Engineer: The target is a lectin from the shrimp Penaeus, possibly a single domain of it, and the binder is a nanobody.

Target sequence: MPSRFIRCYCCMYPLWAVALVKNDLLTLSKRVSSPPAPPGCPAPYKTFGGRWCLLVVVAAPDNGPGEPLVWNDARAKCGEANGALAVIDNHDKLQLLSKFIDEKYPAETKGGWTYFVGAQNVNSKWIWSNSADVELQSNLWVPSHPQPQNEISMLVPIDKTHGRRYIISNAPNTFAPGYICERF

Starting nanobody: QVQLVESGGGLVQAGGSLRLSCAASGRTEDVQFYGWFRQAPGKEREIVGAISTIRDRAYYADSVRGRVTISRDYAQNTVYLQMNSLKPEDTAVYYCAALDAGPSNEYGVRVPILYWGQGTQVTVSS

The two are predicted to dock like this:
């Protein structure tokens, strides 16, 4: 028998047969992520891990006024910087981002400062700023989050393990003293 | 938990000045920001300004540009809103707010909590 009947799912599709729509949708859903940004991200973005252009903004920085925002206002600020609220779908990205925040903003970290990120609940579906579906079992989220009644997302510190963070869902009228933008 | 009590509201002539006070009590050591908001009749509550507890840096909304100052008295745990050159459009109930880091749960996660005062009326007559 030809090897075209073999055990892997892709081998069940002869060259003349069309792949199942389920596989195409799953592949598309898992590949809806931003391509790596080139080194030397456009200002004011910084390169993280050679792969991502990210901008961490805190309210009331040393050289200028800033305010805590609601999520929609933070989203608009990222748009003004030619980006979107950051996609945090990767453990390495979260770890690099958390380390940067702790090193640059140690007092704010001790103060429990939080940062809006780019997951939102649209029509009962959680999606990222790049339209990718949120992976609900990624271990990037606080246990039992995102919650169906919530609409926006933020990065929150874990006070027992300093330098580590989870994503949490929250209400749209919640304020945060920070937000994170990403340029794709 | 944080408790906030506003005072200092009242009736003032256009062009006048008024200082609002917000006495904060309870567990305030993890408050990240104190803010002043206002709500005019029939309108949504809007930010007037905010002050960071780490650097005492203040933000002011454009609608009050150059006419207000936010400051803190650490000994009295009080936040002030100094308002000058008052206009009839500044008539509103003014609210103090505190953005708190929130308590740590069993996983070490802190969820931010926004506390509100009961408000104080400011009326600016023409």
């Amino acid at each position: 028998m030809p090897s075209r009947f073999i055990r892997c799912y892709c081998c069940m599709y002869p060259l003349w047969a069309v792949a199942l729509v389920k596989n195409d949708l799953l592949t598309l859903s898992k590949r809806v992520s931003s391509p790596p940004a080139p080194p030397g991200c456009p200002a004011p973005y910084k390169t993280f891990g050679g792969r991502w252009c990210l901008l961490v903004v805190v309210a009331a920085p040393d050289n200028g006024p800033g305010e805590p925002l609601v999520w929609n206002d933070a989203r608009a600020k990222c748009g003004e910087a030619n980006g979107a609220l950051a996609v945090i779908d990767n453990h390495d990205k979260l770890q690099l981002l958390s380390k940067f925040i702790d090193e640059k903003y140690p007092a704010e970290t001790k103060g429990g400062w939080t940062y809006f990120v780019g997951a939102q609940n649209v029509n009962s579906k959680w999606i990222w700023s790049n339209s990718a579906d949120v992976e609900l079992q990624s271990n990037l989220w606080v246990p039992s989050h995102p919650q169906p009644q919530n609409e926006i997302s933020m990065l929150v510190p874990i006070d027992k393990t300093h330098g580590r963070r989870y994503i949490i869902s929250n209400a749209p009228n919640t304020f945060a003293p920070g937000y994170i933008c990403e340029r794709f | 938990q944080v408790q906030l009590v506003e005072s200092g509201g009242g009736l003032v002539q256009a062009g006048g000045s008024l200082r609002l006070s917000c006495a904060a009590s309870g567990r305030t050591e993890d408050v990240q920001f104190y803010g002043w908001f206002r709500q005019a009749p029939g309108k949504e509550r809007e930010i007037v300004g905010a002050i960071s507890t780490i650097r005492d840096r203040a933000y002011y909304a454009d609608s009050v540009r150059g006419r207000v100052t936010i400051s803190r008295d650490y000994a009295q745990n009080t936040v002030y809103l100094q308002m000058n050159s008052l206009k009839p459009e500044d008539t509103a109930v003014y609210y103090c707010a505190a953005l708190d880091a929130g308590p740590s749960n069993e996983y070490g996660v802190r969820v931010p909590i926004l506390y509100w005062g009961q408000g104080t009326q400011v009326t600016v007559s023409s």

Where is the site?

Analyst: It spans the target's helix around Glu108, neighbouring Trp113, strand residues such as Val156, and loops bearing Pro68, Asp159 and Phe175. Numbering is sequential along each chain, without an antibody scheme. Every structure and binding effect here is a model's prediction, not an experimental result.

Engineer: With the start as the working design, what does R110I in CDR3 do?

Analyst: It is predicted to be strongly deleterious. Arg110 only grazes the target's Val156, Pro157 and Asp159. Isoleucine adds a backbone hydrogen bond to Pro157 and rests against Asp159 and Lys160, so contacts alone don't explain the drop.

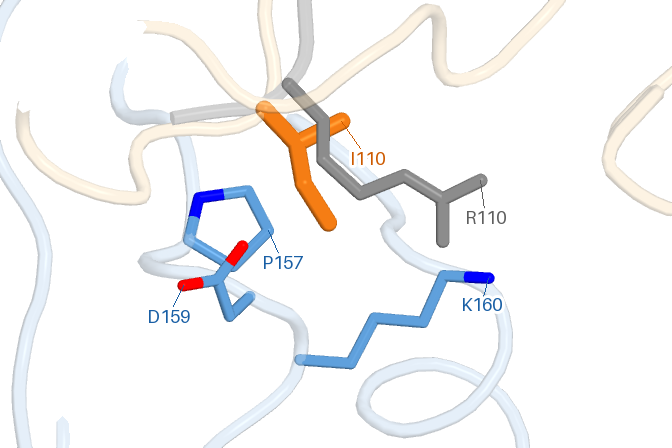
R110I near the target's Pro157, Asp159 and Lys160, with the old side chain gray, the new orange and target residues blue. These views use one predicted model apiece and draw its polar contacts as dashes; a bond that most other predictions lack is treated as absent in the text.

Engineer: And F33W in CDR1 with I54F in CDR2?

Analyst: That mutant scores far below the working design. Phe33 lies among the target's Ala59, Ala60, Pro68, Trp113 and Pro177; tryptophan keeps the prolines and picks up Phe175. Position 54 leaves the target's Ala107 and Glu108 for Ala60 and Pro61. The pose shifts, perhaps to accommodate the added bulk.

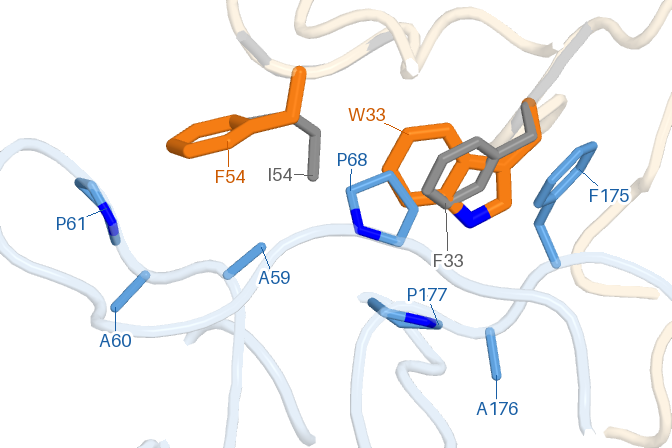
F33W and I54F near the target's Pro61, Pro68 and Phe175, with the old binder overlaid on the new pose.

Engineer: What about L99Y with E106S, both in CDR3?

Analyst: The pair is predicted to be damaging. Leu99 touches the target's Pro68, Phe175 and Ala176. Tyrosine hydrogen-bonds to the target's Thr114 and Phe175 backbone, but gives up Pro68 and Ala176. Binder position 106 has no steady contact either way, though its effect can't be separated.

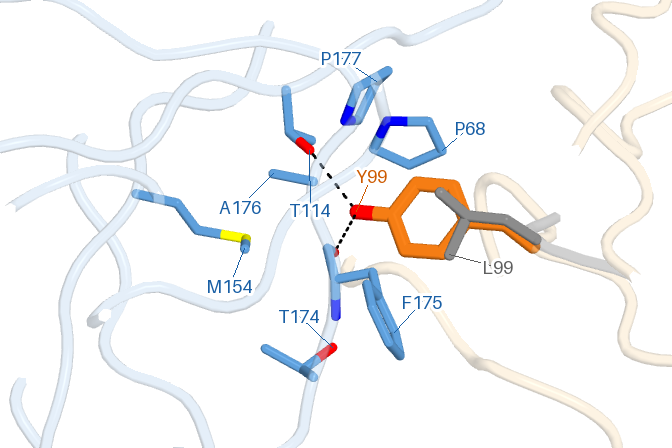
L99Y among the target's Pro68, Thr114 and Phe175.

Engineer: G108K, in CDR3?

Analyst: It is predicted to be neutral and is not kept. Lysine retains glycine's backbone hydrogen bond with the target's Asp159 and leans against that residue. The bond needs no side chain, which may explain the tolerance.

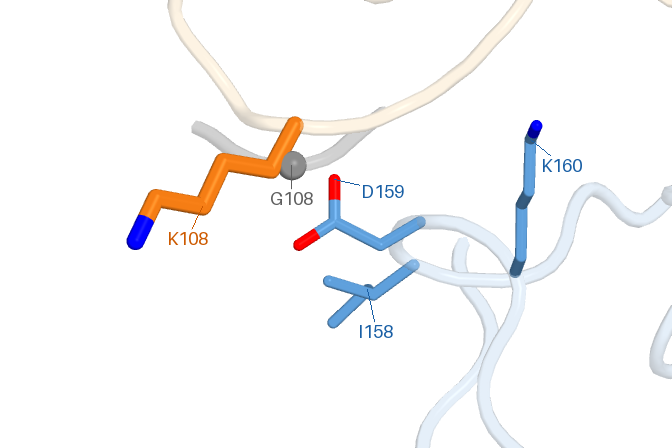
G108K beside the target's Ile158, Asp159 and Lys160.

Engineer: How does R57L in CDR2 fare with L99N?

Analyst: The mutant is less likely to bind, by the model. Arg57 touches the target's Ala60 and hydrogen-bonds to its Asp62 backbone, whereas leucine just brushes Pro61. Polar Asn99 keeps only Phe175 of its hydrophobic target partners. Either loss could be responsible.

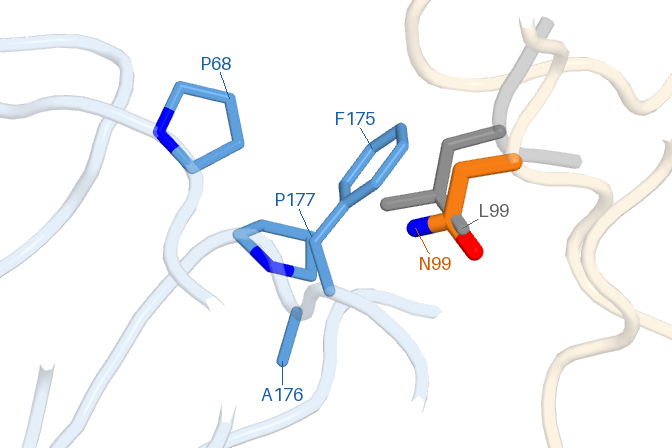
L99N near the target's Pro68, Phe175 and Ala176.

Engineer: What if R110G removes that CDR3 side chain?

Analyst: It scores below the working design. Glycine, like arginine, hardly meets the target, but the binder's Gly108 loses its backbone bond to the target's Asp159. A more flexible loop may be the cause.

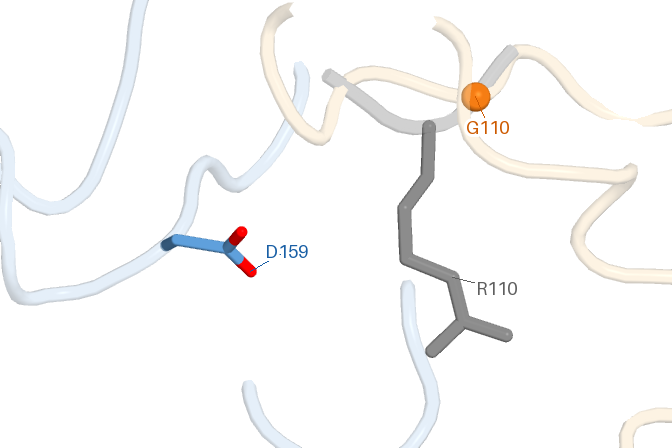
R110G near the target's Asp159.

Engineer: I54T in CDR2, together with L114R in CDR3?

Analyst: This mutant is much less likely to bind, by the model. Threonine keeps the target's Ala107 but loses Glu108 and Trp113. Arginine trades Leu114's contact with the target's Phe175 for a hydrogen bond to the Asn173 backbone. Both give up nonpolar packing against an aromatic ring, a plausible cost.

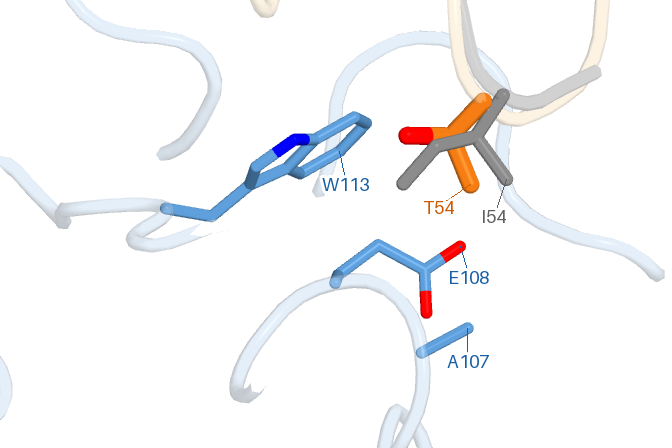
I54T by the target's Ala107, Glu108 and Trp113, with the old binder overlaid on the new pose.

Engineer: And L99F alone, in CDR3?

Analyst: It is predicted to be severely damaging. The ring meets the target's Phe175 and Pro177 but loses Pro68 and Ala176, as tyrosine did. Hydrophobicity seems insufficient here; leucine's size and shape probably matter.

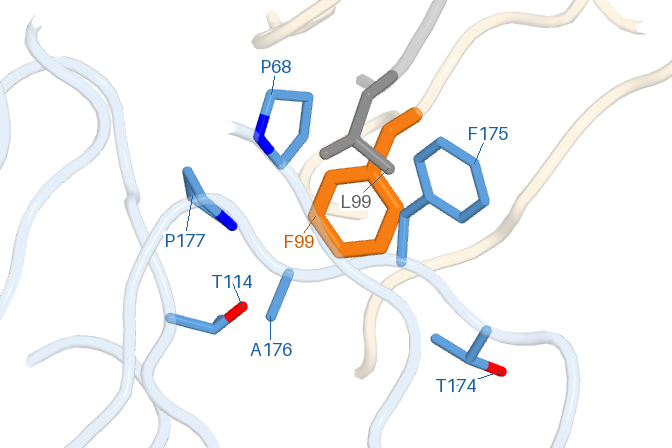
L99F among the target's Pro68, Phe175 and Pro177.

Engineer: What happens with P112L in CDR3?

Analyst: It scores far below the working design. Pro112 sits against the target's Thr114 and Met154, while leucine moves to Phe175 and Ala176. The pose shifts, the binder's framework Phe37 loses Phe175, and the backbone bond to the target's Asp159 goes. Proline's rigidity may hold CDR3 in register.

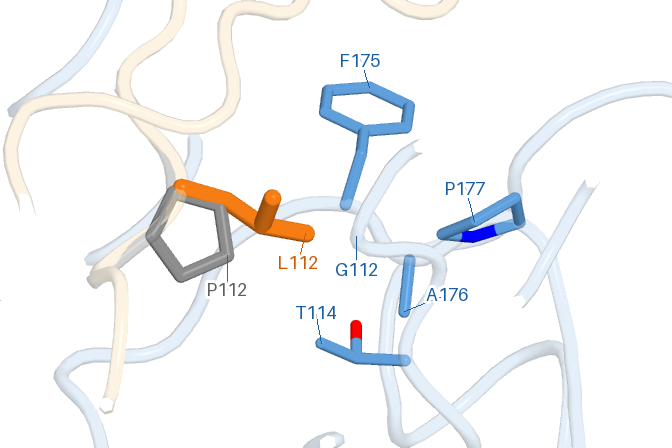
P112L near the target's Thr114, Phe175 and Ala176, with the old binder overlaid on the new pose.

Engineer: R110M, in the same loop?

Analyst: It is predicted to be deleterious. Methionine turns arginine's glancing contact into packing with the target's Gly112, Asp159 and Lys160, plus a backbone bond to Pro157. As with isoleucine, added contact brings no predicted benefit.

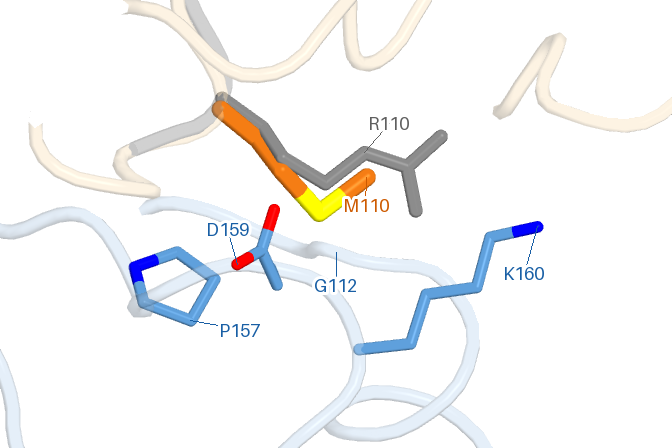
R110M near the target's Gly112, Pro157, Asp159 and Lys160.

Engineer: What about G108F with V109A, neighbours in CDR3?

Analyst: Together they score below the working design. Phe108 lacks glycine's backbone bond to the target's Asp159. Val109 nestles against the target's Val142, Val156 and Tyr166, a hydrophobic patch that alanine only skims. Neither substitution is isolated.

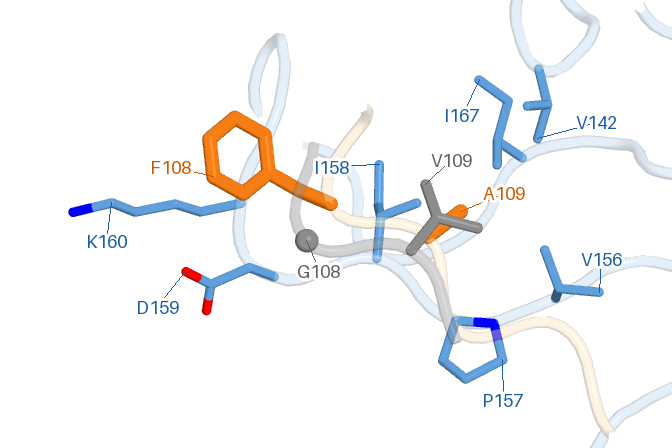
G108F and V109A near the target's Val142, Val156 and Asp159.

Engineer: F33I in CDR1 with I54P in CDR2?

Analyst: The mutant is less likely to bind, by the model. Ile33 leaves the target's Ala59, Ala60 and Trp113 for Phe175 and Ala176. Pro54 loses the target's helix and scarcely reaches Trp113. The pose shifts, possibly because neither side chain now braces that tryptophan.

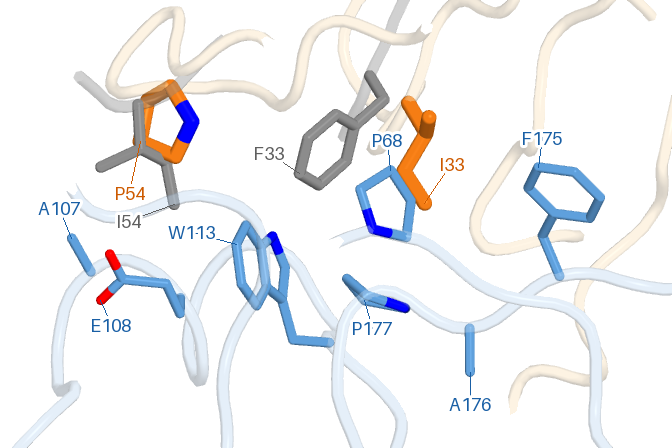
F33I and I54P near the target's Pro68, Trp113 and Phe175.

Engineer: And V109L in CDR3?

Analyst: It is predicted to be damaging. Leucine keeps the target's Val142 and Val156 but loses Tyr166. The patch seems to suit valine's compact, branched shape.

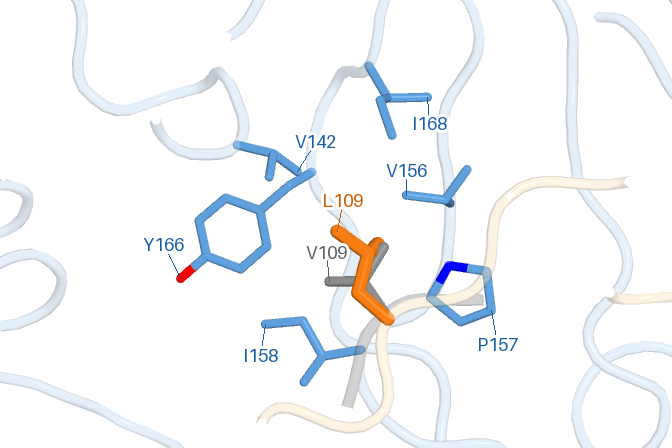
V109L by the target's Val142, Val156 and Tyr166.

Engineer: How about I54L in CDR2 with R110S in CDR3?

Analyst: This mutant scores above the working design and replaces it. Leucine keeps isoleucine's target partners, Ala107, Glu108 and Trp113. Serine, like arginine, touches the target only lightly. Leucine may fit better, or a small polar residue may suit the loop, but the contacts don't say which.

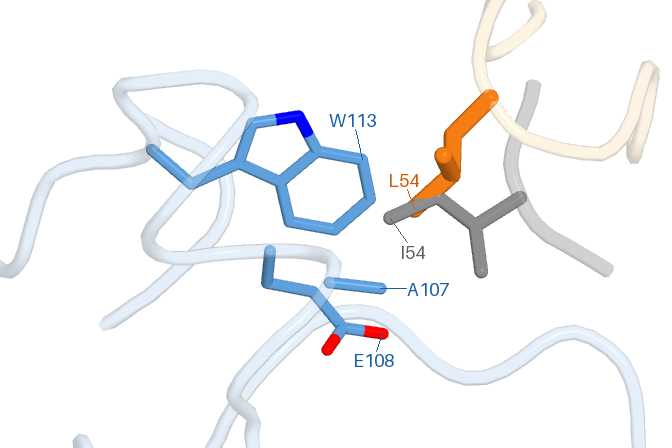
I54L against the target's Ala107, Glu108 and Trp113.

Engineer: On that background, what does R55Y in CDR2 do?

Analyst: It is predicted to be beneficial and joins the working design. Arg55 touches the target's Pro61 and forms a salt bridge with Glu108. Tyrosine keeps Pro61, hydrogen-bonds to Glu108 and adds Trp113. Its ring probably supplies packing while its hydroxyl preserves a polar link.

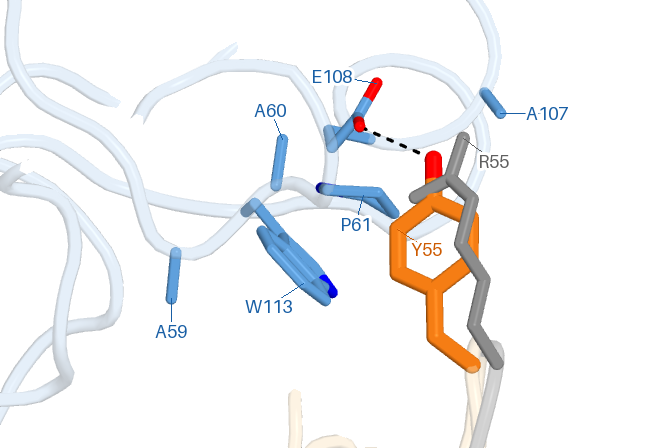
R55Y among the target's Pro61, Glu108 and Trp113.

Engineer: F33Y in CDR1 with Y55I in CDR2?

Analyst: The pair is predicted to be highly deleterious. Tyr33 loses the target's Ala59 and Pro68. Ile55 loses Pro61 and Glu108 and only grazes Trp113, from which the binder's Gln32 and Ser52 also separate. The binder's Asp62 also nears the target's like-charged Glu67.

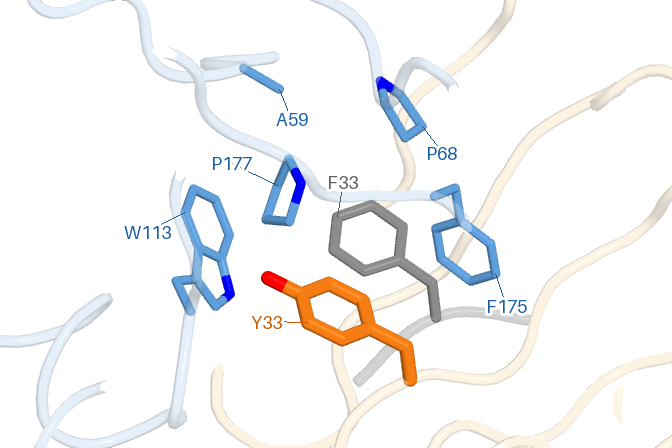
F33Y near the target's Ala59, Pro68 and Trp113.

Engineer: S104R, in CDR3?

Analyst: It is predicted to be tolerated, scoring about the same, and is not kept. Both side chains merely brush the target's Asp159, so the added positive charge forms no salt bridge.

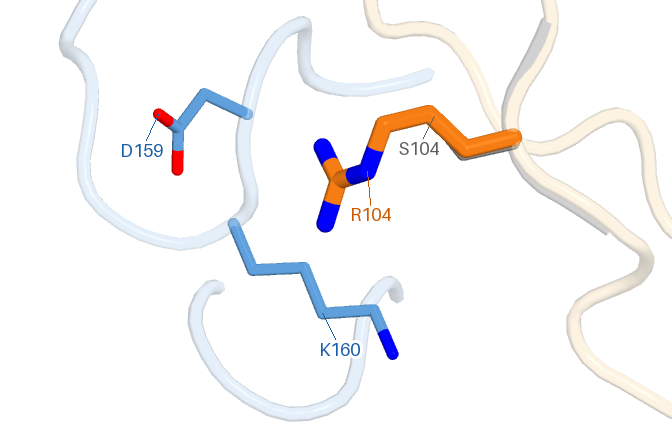
S104R near the target's Asp159 and Lys160.

Engineer: And F33Y by itself in CDR1?

Analyst: It scores below the working design. Tyrosine keeps the target's Pro68, Trp113, Phe175 and Pro177 but loses Ala59, as does the binder's Tyr59, including its backbone hydrogen bond. The hydroxyl may crowd this nonpolar pocket. The larger drop in the double mutant suggests Y55I adds its own cost.

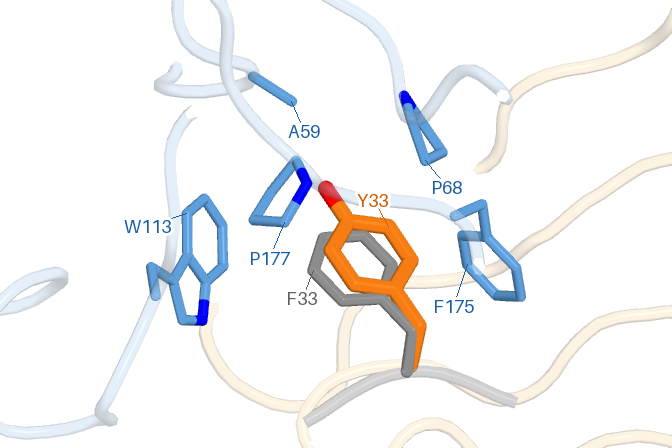
F33Y among the target's Ala59, Pro68, Trp113 and Phe175.

Engineer: Which design comes out best overall?

Analyst: The one carrying I54L, R55Y and R110S. It scores far above the start, and its predicted interface is confident.

Final nanobody: QVQLVESGGGLVQAGGSLRLSCAASGRTEDVQFYGWFRQAPGKEREIVGAISTLYDRAYYADSVRGRVTISRDYAQNTVYLQMNSLKPEDTAVYYCAALDAGPSNEYGVSVPILYWGQGTQVTVSS

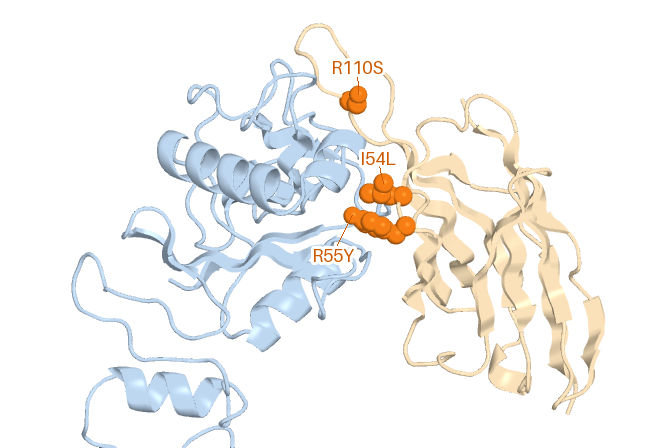
The whole final complex, with the target pale blue, the binder pale orange and side chains that differ from the start as orange spheres.

Engineer: So what does this target want from a binder?

Analyst: The predictions favor close-fitting nonpolar side chains around the target's Trp113 and Phe175. The binder's Phe33 spans both. Its Leu54 and Tyr55 cover Trp113 and Glu108, with tyrosine adding a hydrogen bond, while its Phe37, Leu99 and Leu114 meet Phe175. In CDR3, they favor valine at 109 for the target's hydrophobic patch, proline at 112 against Thr114 and Met154, and an intact backbone bond from binder position 108 to the target's Asp159.

Binder positions 104 and 108 accept a positive side chain without predicted gain, and serine at 110 is supported only alongside Leu54. The predictions argue against tyrosine at binder position 33, an aromatic ring at 99, leucine at 109 or 112, and isoleucine, methionine or glycine at 110. They favor preserving the fit at these positions over adding bulk or extra contacts.